# Mutating an antibody Fv against a DUF1797 family protein

The surface this Fv covers is mostly helical. The target, a DUF1797 family protein from Lactobacillales, presents hydrophobic side chains from its N-terminal and C-terminal helices, with acidic residues and a lysine among them and a stretch of β-sheet to one side.

Target: MVDSKLKEIINRLAKTTEAEETNRTRRFARDGEDVCAVTYDPTTGSFTFEDLKRNESYEFDNIDLAAIEVFDIL

Starting Fv: VH: EVQLVESGGGLIQPGGSLRLSCAASGLTLSKNLMSWVRQAPGKGLEWVSVILPRGSTNYADSVKGRFTISRDNSKNTLYLQMNSLRAEDTAVYYCARILLADHSWGQGTLVTVSS VL: DIQMTQSPSSLSASVGDRVTITCQASQDIYDNLNWYQQKPGKAPKLLIYDATSLQTGVPSRFSGSGSGTDFTFTISSLQPEDIATYYCQQWSVRLTTFGQGTRLEIK

Backbone model:
């Protein structure tokens, strides 16, 4: 089951873009520990990917790129 | 408009080395997933390598240990370093963004490995 | 590794014919399959992504169907400009695999 995980990540991130959404951050865990978080900013249309272990931050204007980096870190 | 322009192909002897370049405009390479794909004359498409925005890489088994994908963010240029070249590496090499629905391809650069 | 088996390897058809090409994955790839057209001396052109979605600017005579392991690409009415080689492609973040290709000719 190699490829469904990316689509699940995209679906979780897509919900952060909905007009009624009040929590625009999604955290992703590996082995029970959060390793990253992605936050959508509706004023810019951008996703901020945070590497929680390295305390590093990356900005993407494409949901697919943010999802790919979540997939990569998990 | 995205444009990808490959260069650096040519004739090289087996065992030699060559570095391909892909100059990009209309996208930022450091924020993108980028791939190399090759096609031997008269043959099908073969994926070679990928680099992700945060720098993670992967390679086809046929090139692992011999080829290295990299980029220079200040020049917005993707590279493929090819070492220990073999006759079966002879192909047109394409630089591509293969990202779900977002696809961009260069025109390719020919590498010929022959004595 | 995922292997993609494309059939047939070559095909001759007449203008106006319905053309069908199949692609089988060695394991479940859901809908992560693309179809490309490649004409001689040109880079591949994406026609269908996510198994069934038509890329912008691609004529509606092209379509894709299937999910899981069995996929079908169809040209509803073959045109002279459709002479090309067609590839299926499995896509994932770290691995991409192409089928061997189907060379399509007009008879």
């Amino acid at each position: 089951m190699v490829d469904s995980k990316l689509k699940e990540i995209i679906n979780r991130l897509a919900k952060t873009t909905e007009a009624e959404e009040t929590n625009r951050t999604r955290r992703f865990a590996r082995d029970g520990e959060d390793v990253c978080a992605v936050t959508y900013d509706p004023t810019t249309g951008s996703f901020t990917f945070e590497d929680l272990k390295r305390n590093e931050s990356y900005e993407f204007d494409n949901i697919d790129l943010a999802a790919i980096e979540v997939f990569d870190i998990l | 408009e995205v444009q990808l322009v490959e260069s650096g192909g040519g004739l090289i002897q087996p065992g030699g080395s060559l570095r391909l370049s892909c100059a990009a405009s209309g996208l930022t390479l450091s924020k993108n997933l980028m791939s190399w794909v090759r096609q031997a004359p008269g043959k099908g498409l073969e994926w070679v390598s990928v680099i992700l925005p945060r720098g993670s890489t992967n390679y086809a088994d046929s090139v692992k240990g011999r080829f290295t994908i990299s980029r220079d963010n200040s020049k917005n240029t993707l590279y493929l370093q090819m070492n220990s070249l073999r006759a079966e590496d002879t192909a047109v090499y394409y630089c591509a963004r293969i990202l779900l629905a977002d696809h961009s391809w260069g025109q390719g650069t020919l590498v010929t490995v022959s004595s | 590794d995922i292997q993609m088996t494309q059939s047939p390897s070559s095909l001759s058809a007449s203008v106006g014919d319905r053309v069908t090409i199949t692609c089988q994955a060695s394991q479940d790839i859901y809908d992560n399959l693309n179809w490309y057209q490649q004409k001689p001396g040109k880079a591949p052109k994406l026609l269908i992504y996510d198994a069934t979605s038509l890329q912008t600017g691609v004529p509606s005579r092209f379509s894709g169907s299937g999910s899981g392991t069995d996929f079908t690409f169809t040209i509803s009415s073959l045109q002279p400009e459709d002479i090309a080689t067609y590839y299926c492609q499995q896509w994932s973040v770290r691995l991409t695999t192409f089928g061997q290709g189907t060379r399509l000719e007009i008879k």

The structures are models and nothing here is measured, so every effect on binding is a prediction. Numbering runs sequentially along each chain. Binder residues carry VH or VL, and the rest are the target's.

At the start, Ile68 lies among hydrophobic residues from both chains. VH Arg54 pairs with Asp51, Glu69 and Asp72, while VL CDR1 and CDR2 meet Lys7.

## VL Ser92Asp

VL Ser92, in CDR3, has no steady contact with the target. Predicted binding for the Ser92Asp mutant seems stronger than for the starting Fv, and it becomes the working design. The aspartate rests against Phe71, and VH Asn32 picks up Leu65. With no new salt bridge, the gain may come from added packing.

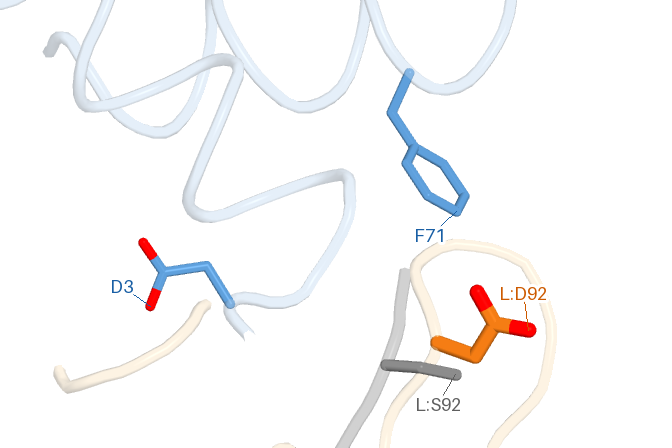
VL Ser92Asp beside Asp3 and Phe71, with the old side chain gray, the new one orange and target residues blue. Throughout, dashed lines are the polar contacts of just the one model drawn; the description keeps to bonds found in a majority of the models.

## VH Asn32Arg/Leu99Pro

VH Asn32, in CDR1, touches Leu65, and VH Leu99, in CDR3, covers Asp64, Leu65 and Ile68. Together the mutations make predicted binding much weaker. The arginine finds a salt bridge to Asp61, but the proline holds no contact and the pose shifts. Lost hydrophobic packing or a distorted loop could be responsible, though the arginine cannot be excluded.

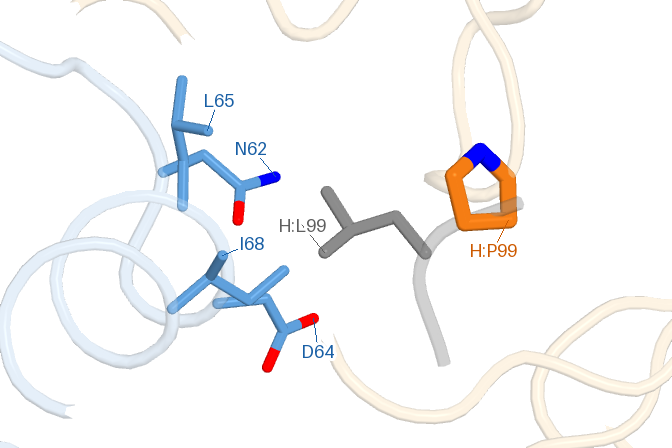
VH Leu99Pro with Asn62, Asp64, Leu65 and Ile68.

## VL Asp31Leu

In the working design, VL Asp31 of CDR1 only grazes Ser4 and Lys7. Swap in leucine and the Fv ends up a weaker binder in the model. The leucine finds no partner, and the contacts of VH Leu100 with Leu6 and VL Asp92 with Phe71 disappear. This polar edge probably suits a side chain that can interact with the lysine or with water.

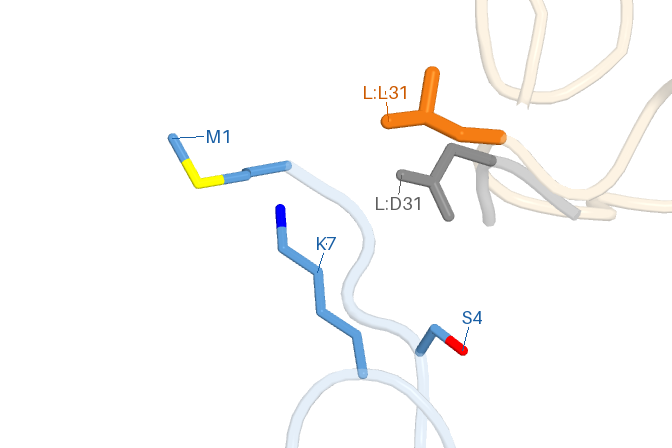
VL Asp31Leu with Met1, Ser4 and Lys7.

## VH Pro53Ala/VL Asp31Ser

VH Pro53, in CDR2, lies against Phe60 and Glu69, while VL Asp31 skims Ser4 and Lys7. With alanine and serine in their places, computed binding comes out stronger, and both join VL Ser92Asp in the working design.

The alanine keeps the proline's contacts and makes a backbone hydrogen bond to Glu69, as VH Arg54 loses its own. The serine hydrogen-bonds to Lys7. Either could explain the gain: alanine has the backbone NH that proline lacks, and serine offers the lysine a compact polar partner.

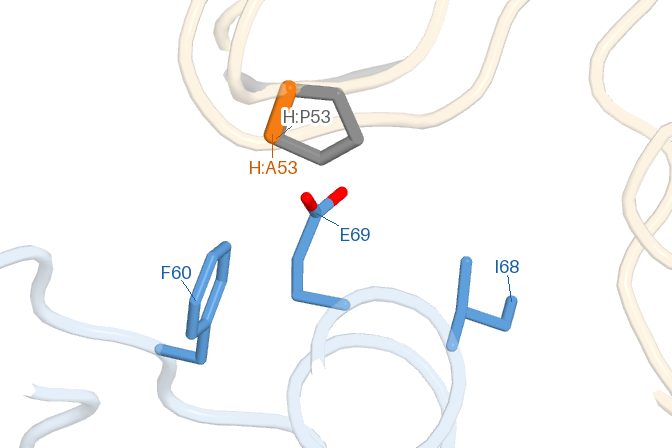
VH Pro53Ala with Phe60, Ile68 and Glu69.

## VH Ile98His/VL Tyr30Gly

VH Ile98, in CDR3, makes no lasting contact, whereas VL Tyr30, in CDR1, lies across Val2, Asp3 and Ser4. Set this mutant against the working design and the predicted advantage goes to the working design. The histidine just brushes Ile68, and the glycine hardly reaches Asp3. Taking the ring off the target's N-terminus looks the likelier cost, although this pair alone cannot settle that.

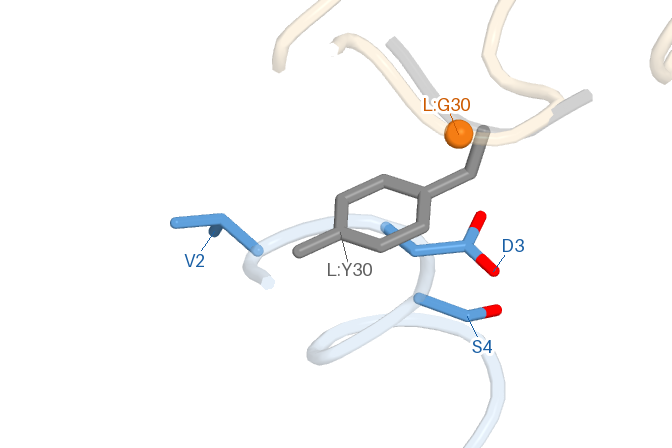
VL Tyr30Gly with Val2, Asp3 and Ser4.

## VH Ala101Asn

VH Ala101 sits in CDR3, just within reach of Asp64. Modelled binding strength for the asparagine mutant seems level with the working design, so alanine stays. The asparagine touches Asp64 just as lightly, and its amide apparently finds nothing useful to bond to.

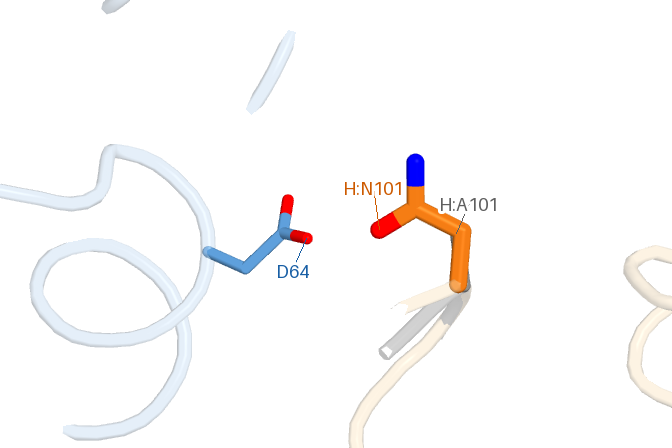
VH Ala101Asn beside Asp64.

## VL Leu95Arg

VL Leu95 belongs to CDR3 but does not engage the target. Leu95Arg makes no real difference to predicted binding and is not kept. The arginine also stays clear of the target, which probably explains the tolerance. Its neighbour VL Arg94 adds packing and a hydrogen bond to the backbone of Asp72, without evident benefit.

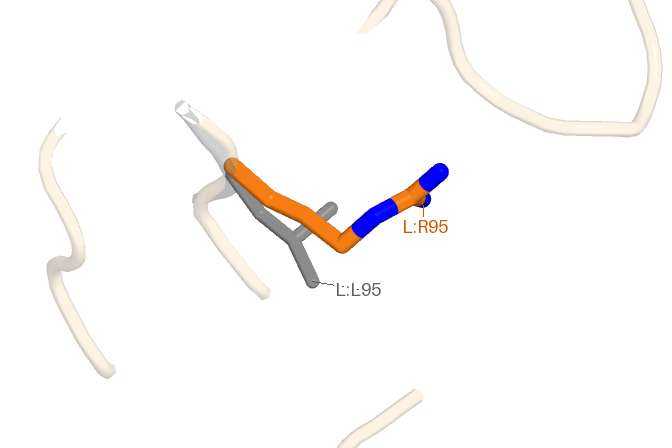
VL Leu95Arg, with no target residue near enough to draw.

## VH Leu100Gln

VH Leu100, in CDR3, spans the two helices by touching Leu6 and Asp64. Put glutamine there and the Fv is predicted to be a far weaker binder. The glutamine lies against Leu65 instead, while VH Asn32 loses its packing with Leu65, VH Ala53 with Glu69 and VL Tyr30 with Ser4. This single mutation suggests that a nonpolar side chain here helps seat several loops at once.

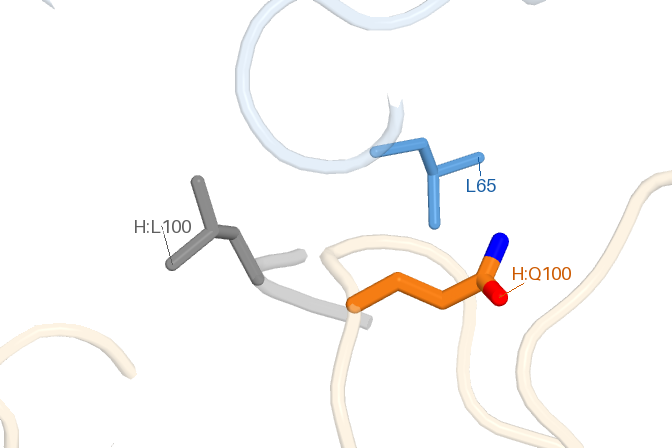
VH Leu100Gln beside Leu65, with the old binder laid onto the new pose.

## VH Leu29Val

VH Leu29, in CDR1, has no regular partner on the target. With valine, expected binding comes out about equal, and the working design is unchanged. The valine makes no contact either, and the loop seems to accept the smaller hydrophobic residue.

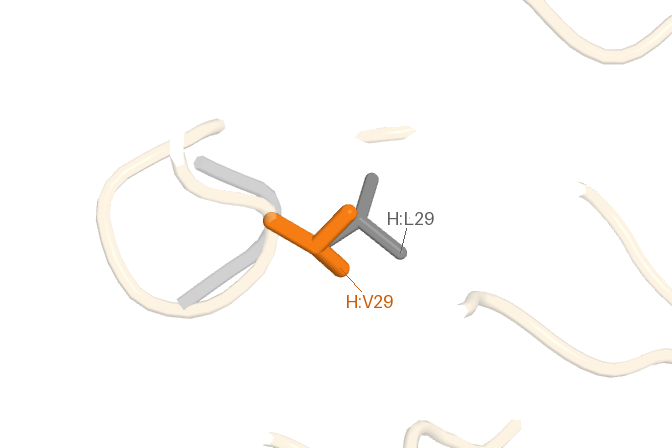
VH Leu29Val, with no target residue within drawing range.

## VH Ile98His/Ala101Asn

Two earlier CDR3 mutations now come together, at VH Ile98, which is off the target, and VH Ala101, which grazes Asp64. Against the working design, the prediction is a tie, and neither is kept. The histidine brushes Ile68, the asparagine brushes Asp64, and VH Arg54 regains its backbone hydrogen bond to Glu69. Since the histidine is tolerated here, VL Tyr30Gly probably caused the loss when those two were paired.

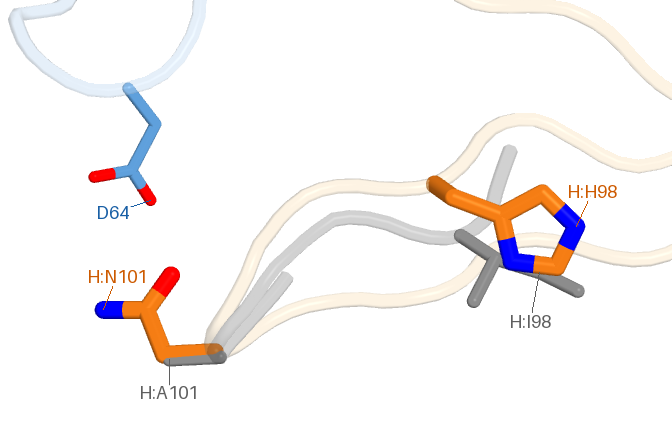
VH Ile98His/Ala101Asn with Asp64.

## VL Tyr30Asn/Val93Ser

VL Tyr30 covers Val2 through Ser4, and VL Val93, in CDR3, fits against Leu6, Ile68 and Phe71. Predicted binding for this mutant seems weaker than for the working design. The asparagine hydrogen-bonds to Asp3 but gives up the ring's packing, and the serine retains only Ile68. Both mutations remove nonpolar surface, which the new hydrogen bond apparently cannot repay, though their shares are unknown.

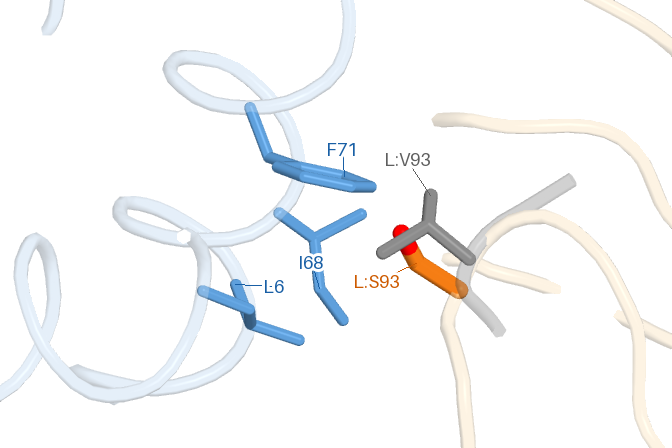
VL Val93Ser with Leu6, Ile68 and Phe71.

## VH Leu52Asn/VL Asn32Lys

VH Leu52, in CDR2, rests on Ile68 and Asp72, and VL Asn32, in CDR1, lightly meets Ser4 and Lys7. The pair makes computed binding much weaker. The new asparagine touches Glu69 and hydrogen-bonds to Asp72 but leaves Ile68, and the lysine has no steady partner. The pose shifts, and VH Leu100 comes off Leu6 and Asp64. Uncovering Ile68 and placing a positive charge near Lys7 are both plausible causes.

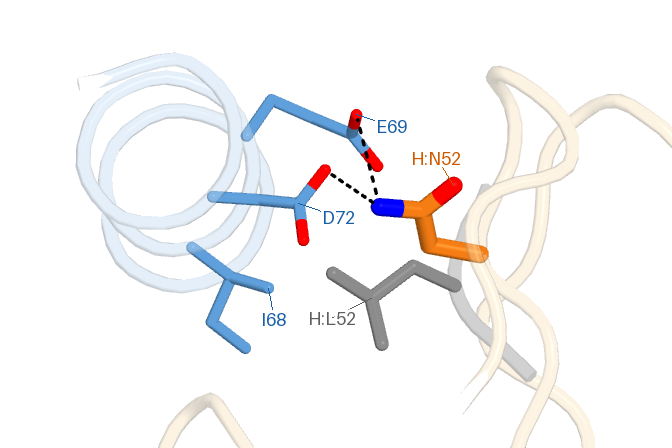
VH Leu52Asn with Ile68, Glu69 and Asp72.

## VH Leu52Tyr/Ala53Arg

These CDR2 neighbours lie close on the target, VH Leu52 against Ile68 and Asp72, and VH Ala53 against Phe60 and Glu69. Swap in tyrosine and arginine and the Fv ends up a far weaker binder by prediction. The model cannot place it reliably, so there are no new contacts to interpret. Two bulky side chains may simply overfill the space.

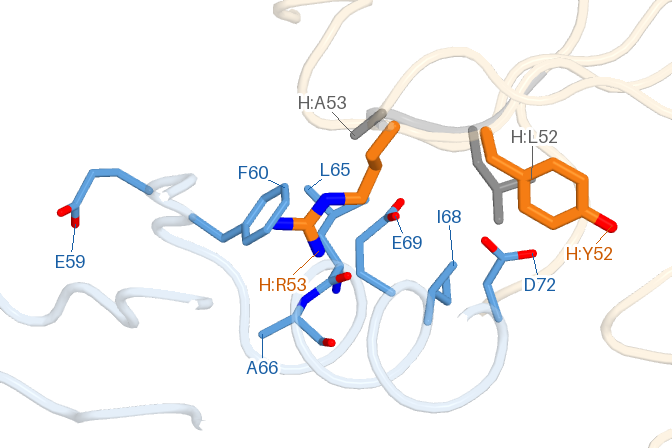
VH Leu52Tyr/Ala53Arg laid onto the earlier design's pose, near Phe60, Ile68, Glu69 and Asp72.

## VH Leu52Ser/Leu99Phe

Both leucines meet the C-terminal helix, VH Leu52 at Ile68 and Asp72, and VH Leu99 now only at Leu65. With serine and phenylalanine, modelled binding comes out far weaker than for the working design. The serine scarcely reaches Glu69 and Asp72, and the ring finds no stable contact. VH Leu100 also trades Leu6 for Leu65, and VL Ser31 loses its bond to Lys7. One replacement may be too small and the other poorly shaped, but their effects cannot be separated.

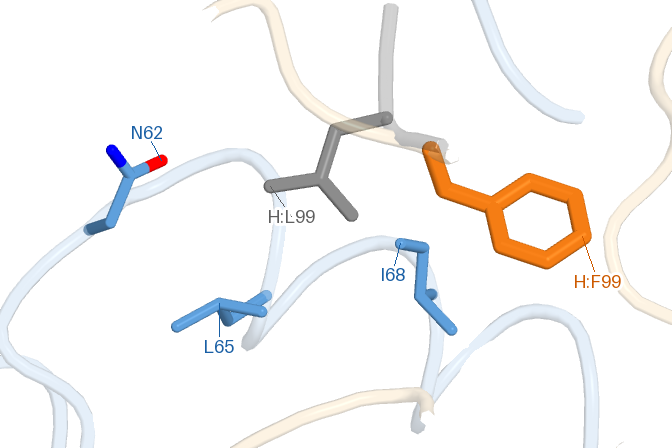
VH Leu99Phe with Asn62, Leu65 and Ile68.

## VL Trp91Phe

VL Trp91, in CDR3, contacts both Leu6 and Ile68. Between the phenylalanine mutant and the working design, predicted binding is a draw, and tryptophan stays. The smaller ring keeps Leu6 and lets go of Ile68, perhaps at little cost because several other binder residues already cover it.

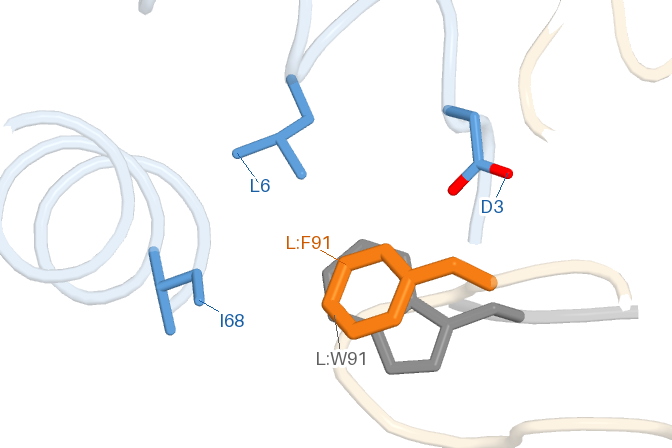
VL Trp91Phe with Asp3, Leu6 and Ile68.

## VH Leu52Ile/VL Val93Met

VH Leu52 touches Ile68 and Asp72, and VL Val93 touches Leu6, Ile68 and Phe71. Computed binding strength for this mutant seems level with the working design, and it is not carried forward. The isoleucine lies against Glu69 and Asp72, and the methionine only skims Leu6 and Ile68.

VH Leu100 loses its packing but gains a backbone hydrogen bond to Asp64, as VH Arg54 does to Glu69. Those bonds and the retained hydrophobic character may compensate, although the contacts do not fully explain the tie.

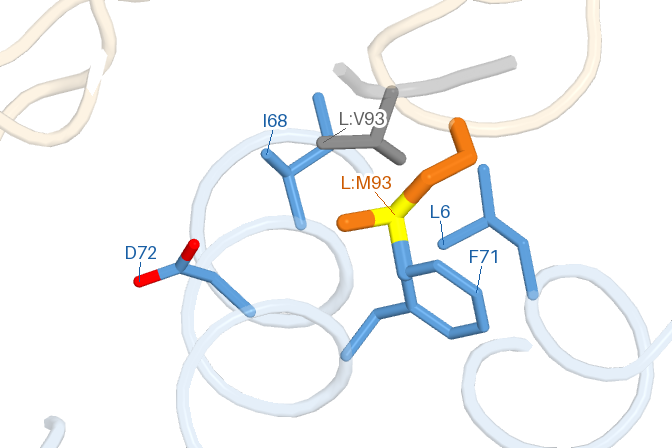
VL Val93Met with Leu6, Ile68, Phe71 and Asp72.

## VH Arg54Met

VH Arg54, in CDR2, lies along Phe49, Tyr58, Glu69 and Ile73 and forms salt bridges with Asp51, Glu69 and Asp72. Arg54Met makes predicted binding weaker. Methionine keeps most of the packing and makes a backbone hydrogen bond to Glu69, but the salt bridges are gone. The likely cost is leaving that acidic cluster without the arginine's positive charge.

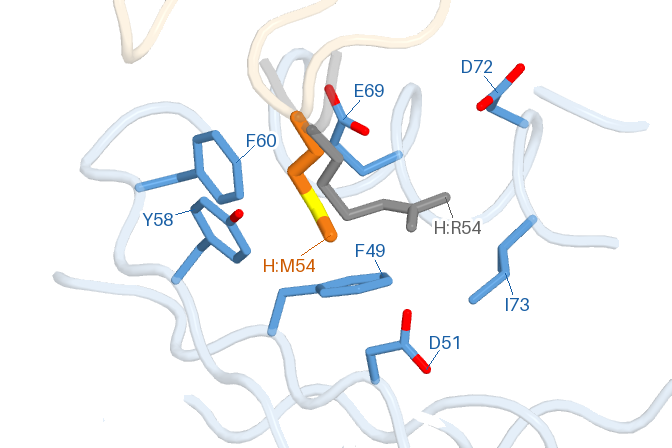
VH Arg54Met with Phe49, Asp51, Tyr58, Glu69, Asp72 and Ile73.

## VH Pro53Ala/VL Asp31Ser/VL Ser92Asp

The best design overall carries these three mutations. It is predicted to bind far better than the starting Fv, and its interface is modelled with confidence.

Final Fv: VH: EVQLVESGGGLIQPGGSLRLSCAASGLTLSKNLMSWVRQAPGKGLEWVSVILARGSTNYADSVKGRFTISRDNSKNTLYLQMNSLRAEDTAVYYCARILLADHSWGQGTLVTVSS VL: DIQMTQSPSSLSASVGDRVTITCQASQDIYSNLNWYQQKPGKAPKLLIYDATSLQTGVPSRFSGSGSGTDFTFTISSLQPEDIATYYCQQWDVRLTTFGQGTRLEIK

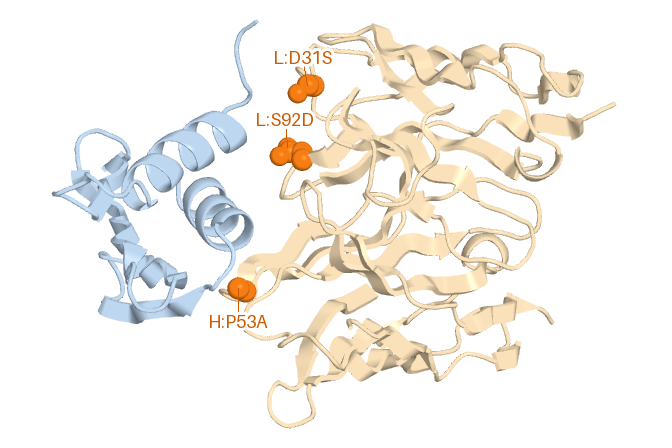
The whole final complex, with the target pale blue, the binder pale orange and the side chains that differ from the start as orange spheres.

## What this target wants from a binder

The predictions favor hydrophobic cover over Leu6, Leu65 and Ile68. The clearest case is VH Leu100, where glutamine alone brings a large loss. Aliphatic residues also look preferable at VH 52, VH 99 and VL 93, though that evidence comes from paired mutations. VL 91 accepts either tryptophan or phenylalanine.

Around this core, they favor arginine at VH 54 for the acidic cluster, tyrosine at VL 30 over the N-terminus, and aspartate at VL 92 beside Phe71. Alanine at VH 53 and serine at VL 31 are favored as a pair, each small and able to hydrogen-bond to the target. The mutations tried at VH 29, VH 101 and VL 95, and probably VH 98, matter little.

The models argue against making the core polar, removing the charge at VH 54, or putting leucine at VL 31. More tentatively, they disfavor proline or phenylalanine at VH 99, bulky residues at VH 52 and 53 together, and a lysine facing Lys7.